A helical minibinder on the phosphocarrier protein HPr

The binder covered a patch of HPr, from an unclassified Streptomyces, formed by two helical stretches and the loops beside them. One stretch offered exposed leucine and methionine side chains among small polar residues, and the other began with an alanine and an arginine just after a loop histidine.

Target sequence: MPERHATVLCSQGLHARPAAAFARAAAETSHRITVRRTDGNPVSGSSTLMLMSLGLKEGEQVVLASDDETAGPALDHLAALLATELDGQ

Starting binder sequence: MSAEEILDELLKELEELVEEGDIDKEFYELFREFLELFFEKLREEGSEEAVEEADRKLRRLIKKFKENYKEYKDDLREALKEEIEKLRR

Folding the sequences together gives this model.
């Protein structure tokens, strides 16, 4: 089960706009992507609502995972997105 | 607290947000639909641990909605609709 650790670098955390952008990207991978706080339970990475429910702030770490052995490159891409503002603004 | 009691409290919190003008009634109705579906699934599948986790997640979610509503209403509406569709499947 591939996993990647990432840090949220969105300056206002994973709020509505960046959460939606991430969820869209995760859905486009066609892999089942989960996101969790380092000590928390996973939520669907393609759900804007559930991503927001994690309460992630700038500087916090998350774990991205998939049950698909081929998801490594997708997880790398998604991890890199968290290092941006995600809304392009 | 039971799942029913948690749902009642969350709905009261949303009603207060409408009364204070923090969200409109149309948005309240959509959020209520999401919560009712979410708790329907939770009652079918949930352990006591899952109920407690849902309580924490959903309270964080309402807080994020209040903070984001003014600027991101359309993004939040779409997020609710997407999740409602997922829950109905």

The 89-residue binder lay across this patch mainly with its third helix. All structures were computer models, and the effects on binding were predicted from those models, with nothing measured. Each mutant was made from, and compared with, the best design so far, called the template.

Y72R/L76I/E83M changed binder Tyr72, which lay against target His15, Ala16 and Arg17; Leu76, against target Ala16 and Met52; and Glu83, which hydrogen-bonded to target Ser47 and touched Leu49. Put simply, the mutant was predicted to stick far less tightly. It had no reliable placement on HPr. Arginine beside target Arg17 and the loss of the Glu83 hydrogen bond were both plausible causes.

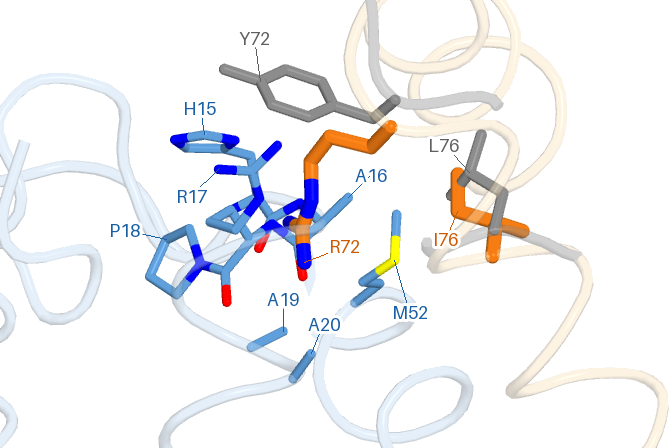
Y72R and L76I overlaid on the template's pose near target His15, Ala16, Arg17 and Met52, with old side chains gray, new ones orange and target residues blue. Each close-up shows one of several predicted models, with close polar atoms joined by dashes; the discussion ignores those that don't recur across predictions.

K57D/Y72F/D75Q altered binder Lys57, which rested on target Val43, along with Tyr72 and Asp75, the salt-bridge partner of target Arg17. Taken together, the edits appeared to disfavor binding strongly in the prediction. No dependable complex emerged. Neutral glutamine could not preserve the charge pair, although the other edits may also have contributed.

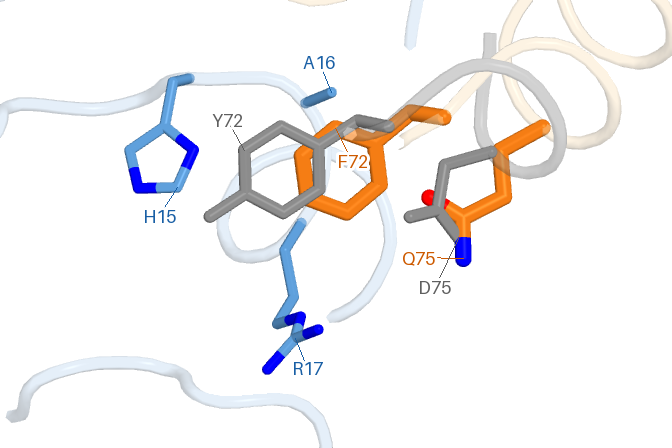
Y72F and D75Q beside target His15, Ala16 and Arg17.

L61F/N68Q/A79I replaced binder Leu61, nestled against target Leu49, Met52 and Ser53; Asn68, which grazed target His15, Ala16 and Met52; and Ala79, against target Thr48. Under these edits, the interface was expected to become much weaker. The binder's position was uncertain. Every replacement added bulk, which may have held the helix off the surface.

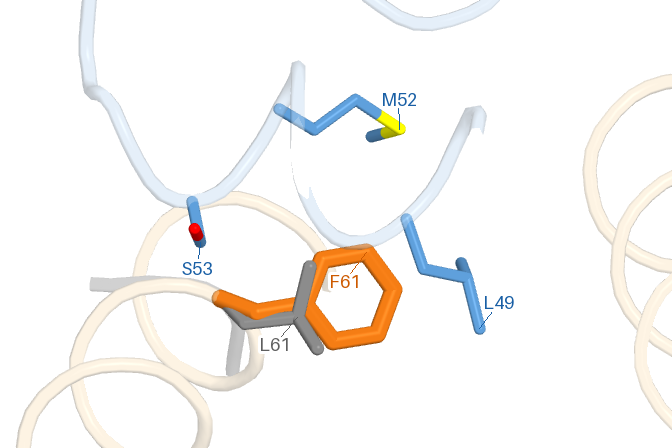
L61F beside target Leu49, Met52 and Ser53.

K86Q changed binder Lys86, near the end of the third helix, which hydrogen-bonded to the backbone of target Ser46. The predicted binding outlook was neutral, and the template was kept. Glutamine only brushed target Ser46 and Ser47, suggesting that the bond at this edge contributed little.

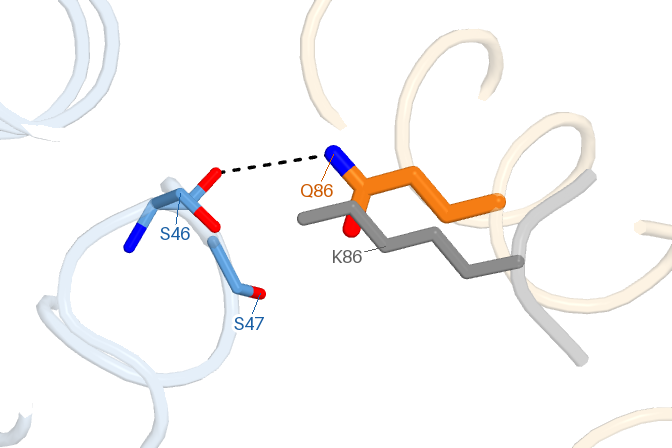
K86Q beside target Ser46 and Ser47.

Y72R/E83V removed the binder's ring beside target His15 and Arg17 and its carboxylate at target Ser47. In this mutant, predicted binding was greatly diminished, and no trustworthy pose was found. With Leu76 intact this time, the loss pointed to the added positive charge, the missing hydrogen bond or both.

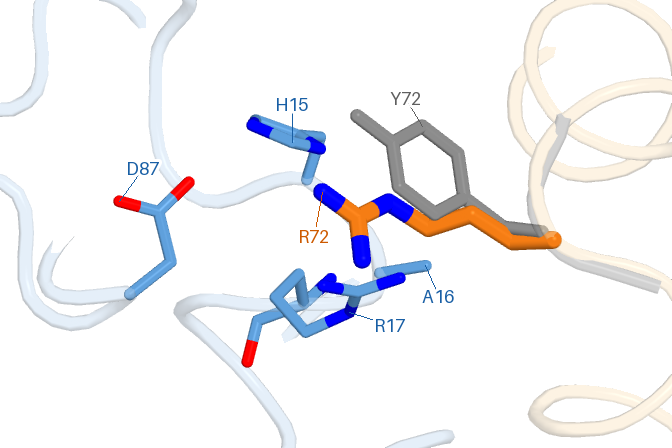
Y72R overlaid on the template's pose near target His15, Ala16 and Arg17.

R60N/N68V replaced binder Arg60, which hydrogen-bonded to the backbone of target Ser53, and the lightly engaged Asn68. This pair was predicted to make the binder stick less tightly. Asn60 merely skimmed target Ser53, Leu54 and Gly55, and Val68 made no lasting contact. Both shorter reach at 60 and lost polarity at 68 could have loosened the fit.

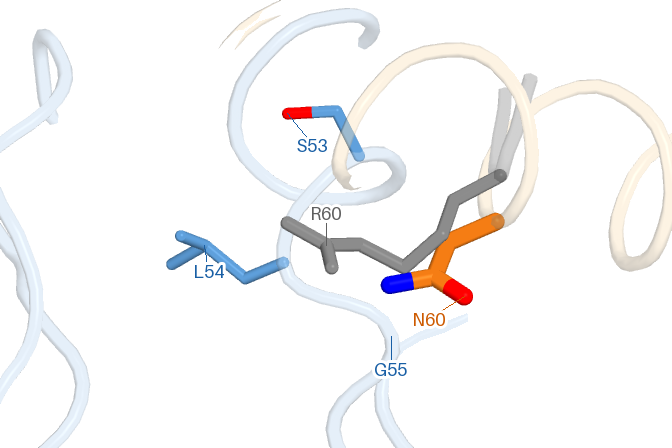
R60N beside target Ser53, Leu54 and Gly55.

F34A/R60I/L61R changed binder Phe34, which reached from the second helix to target Leu49, together with Arg60 and Leu61 on the patch around target Ser53. As a set, the edits appeared strongly unfavorable to modelled binding. The complex could not be placed reliably. Stripping away an aromatic ring while pushing a charge against leucine and methionine probably spoiled the nonpolar center.

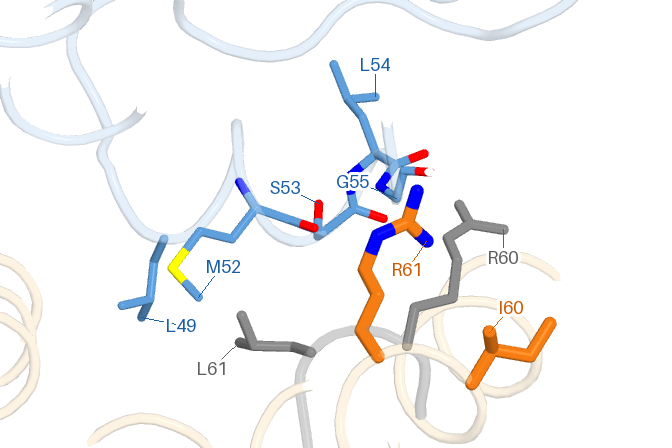
L61R and R60I overlaid on the template's pose near target Leu49, Met52 and Ser53.

A79F put a ring in place of the binder methyl group that touched target Thr48. Under this edit, the interface was predicted to become far weaker, with no settled pose. Because the edit stood alone, it implicated position 79 directly: the helix probably passed too close to the target to admit a large side chain.

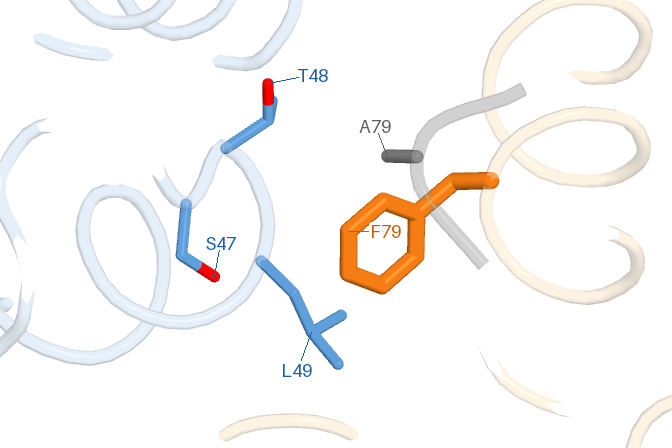
A79F beside target Ser47, Thr48 and Leu49.

R60H/L61Y/L76A altered binder Arg60, bonded to the target Ser53 backbone, and the two leucines that met target Met52. The computed outlook for binding was strongly negative. No credible arrangement emerged. Tyrosine may have crowded the surface while alanine left a gap, but their effects could not be separated from that of His60.

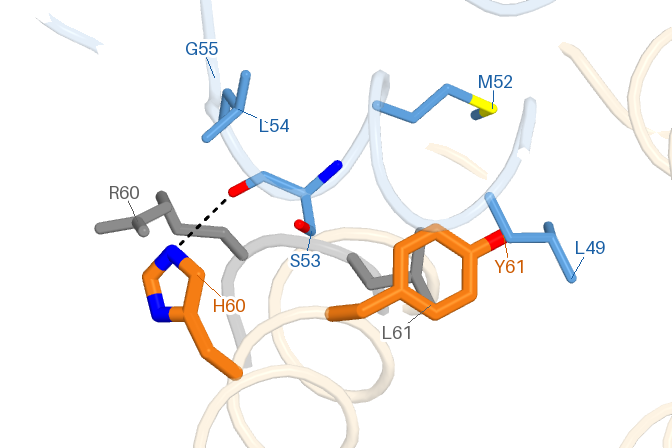
L61Y and R60H beside target Leu49, Met52 and Ser53.

E53Q/R60S/Y72D changed binder Glu53, which grazed target Asn41, as well as Arg60 at target Ser53 and Tyr72 at target His15, Ala16 and Arg17. Predicted binding was sharply diminished in this mutant. Binder Gln53 gained a hydrogen bond to target Asn41, and binder Glu82 one to target Thr48. However, Ser60 scarcely reached target Ser53, Asp72 had no stable contact, and the salt bridge from binder Asp75 to target Arg17 disappeared. The short replacements at 60 and 72 apparently gave up more than the new bonds returned.

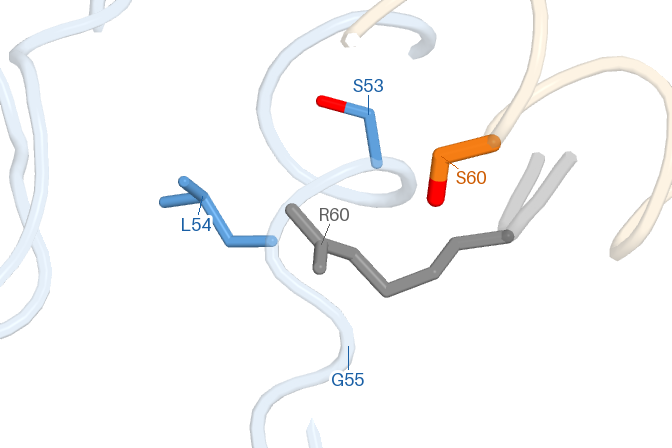
R60S beside target Ser53, Leu54 and Gly55.

K64R/L76I/E83L replaced binder Lys64, in slight contact with target Met52 and Gly55; Leu76, on target Ala16 and Met52; and Glu83, bonded to target Ser47. In short, the mutant was expected to stick much less tightly. Its pose was unresolved. Like methionine and valine before it, leucine at 83 could not accept the serine's hydrogen bond, though again other edits accompanied it.

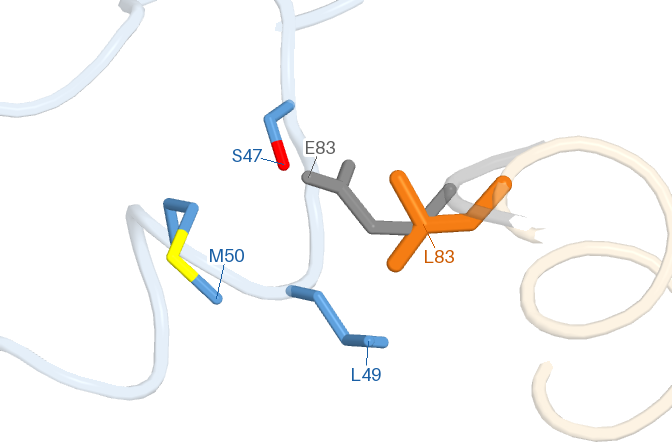
E83L overlaid on the template's pose near target Ser47, Leu49 and Met50.

Y72I/A79N changed the binder tyrosine lying on target His15, Ala16 and Arg17 and the alanine facing target Thr48. Together they appeared to disfavor predicted binding heavily, leaving no convincing complex. Asparagine may have crowded position 79, as suspected for isoleucine and phenylalanine, while Ile72 offered no polar group to its neighbors.

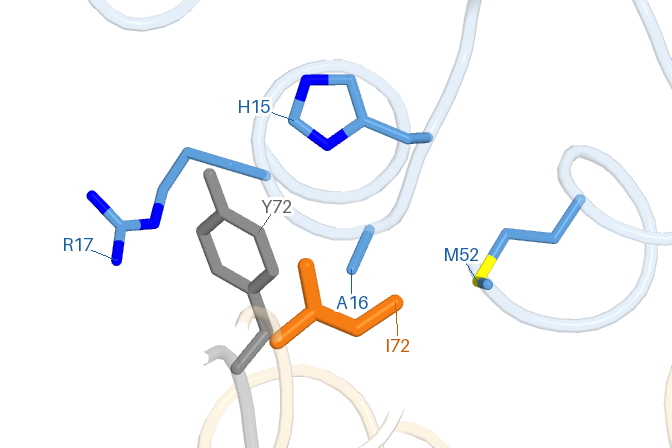
Y72I overlaid on the template's pose near target His15, Ala16 and Arg17.

L42V/K57R altered binder Leu42, in the second helix and without regular target contact, and binder Lys57, on target Val43. Under these edits, the interface was predicted to become stronger, and the mutant became the template. Arg57 hydrogen-bonded to the backbone of target Asn41 and Pro42 and lay against Val43 and Ser53. Binder Phe34 gained contact with target Met50, and binder Lys64 bonded to the target Leu56 backbone. Meanwhile, binder Arg60 lost its bond to target Ser53 and approached the like-charged target Arg37. Arginine's broad donor group suited exposed loop carbonyls and was the likelier source of the gain, although Val42, still away from the target, was never tested separately.

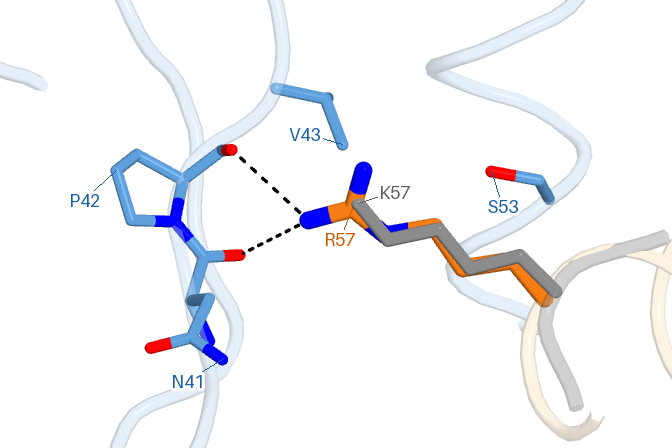
K57R beside target Asn41, Pro42, Val43 and Ser53.

Y72E replaced the binder ring that, in this template, rested on target His15 and Arg17. The predicted binding outlook was positive, and the edit was carried forward. Glu72 lay along target His15, Ala16 and Arg17, hydrogen-bonding to the histidine and to the backbone of the other two. The first turn of a helix exposes amide groups that welcome a carboxylate, which probably explained the gain. The arginine, phenylalanine and isoleucine tried earlier lacked that group. Aspartate may have been too short, though it had come with other edits and on an earlier template.

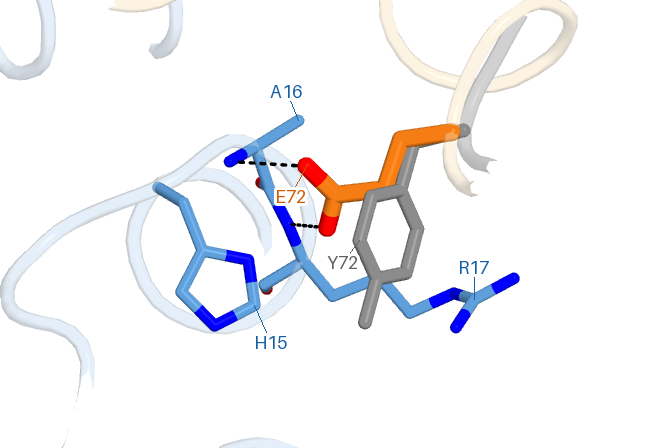
Y72E beside target His15, Ala16 and Arg17.

L58M/E83D changed binder Leu58, which had no persistent target contact, and Glu83, now bonded to target Ser47 and touching Leu49 and Met50. Predicted binding was diminished, so the template stood. Asp83 kept Ser47 and Leu49 but lost Met50, which Met58 only grazed along with target Ser53. Binder Glu53 gained a hydrogen bond to target Asn41. Glutamate's extra methylene may have supplied useful packing, though Met58 could have shared responsibility.

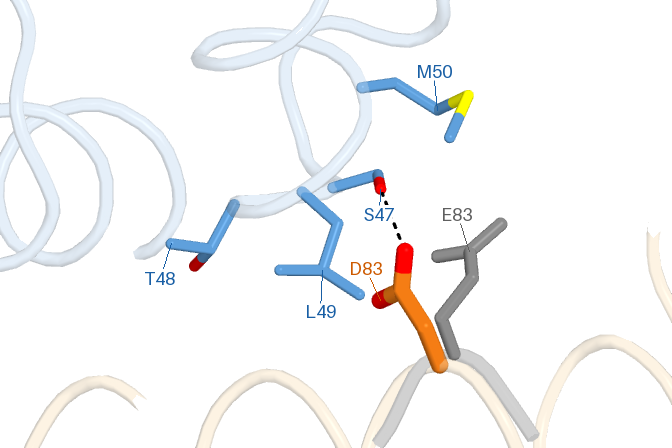
E83D beside target Ser47, Leu49 and Met50.

E16R/K64A/F65V replaced binder Glu16, in the first helix and clear of the target; Lys64, which touched target Gly55 and bonded to the Leu56 backbone; and Phe65, on target Leu49 and Met52. Put simply, the mutant was predicted to stick more tightly, and it became the template. Ala64 just brushed target Met52, while neither Arg16 nor Val65 held a contact. These contacts did not explain the gain, and no single edit could be credited.

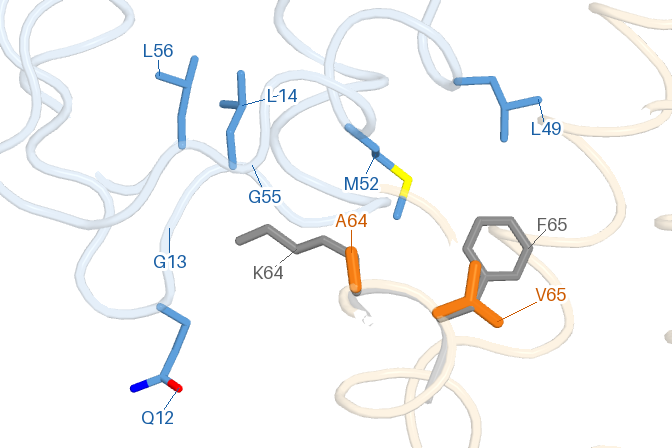
K64A and F65V near target Leu49, Met52, Gly55 and Leu56.

That mutant was the best design overall. It carried E16R/L42V/K57R/K64A/F65V/Y72E, had a confidently modelled interface, and was predicted to bind far better than the starting design.

Final binder sequence: MSAEEILDELLKELERLVEEGDIDKEFYELFREFLELFFEKVREEGSEEAVEEADRRLRRLIKAVKENYKEEKDDLREALKEEIEKLRR

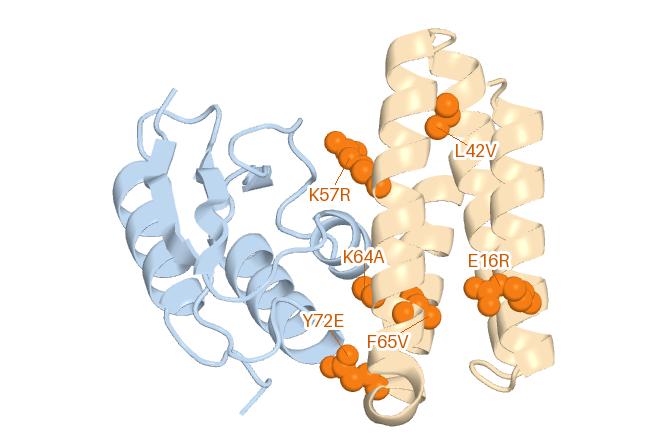
The final complex, with the target pale blue, the binder pale orange and side chains that differ from the start as orange spheres.

The predictions favored a close-fitting nonpolar center with polar anchors around it. In the center, binder Phe34, Phe38, Leu61, Leu76 and Leu80 covered the patch of target Ala16, Leu49, Met50 and Met52, and a small Ala79 faced target Thr48. Around it, the preferred binder residues were glutamate at 72 for target His15 and the adjoining helix backbone, aspartate at 75 for target Arg17, glutamate at 83 for target Ser47, and arginine at 57 for the backbone of target Asn41 and Pro42. Binder Lys64, Phe65 and Lys86 appeared dispensable.

The predictions argued most directly against bulk at binder position 79. On the weaker evidence of combined edits, they also disfavored rings or a charge at 61, replacement of Leu76 or Arg60, a positive charge at 72, and nonpolar side chains at 83.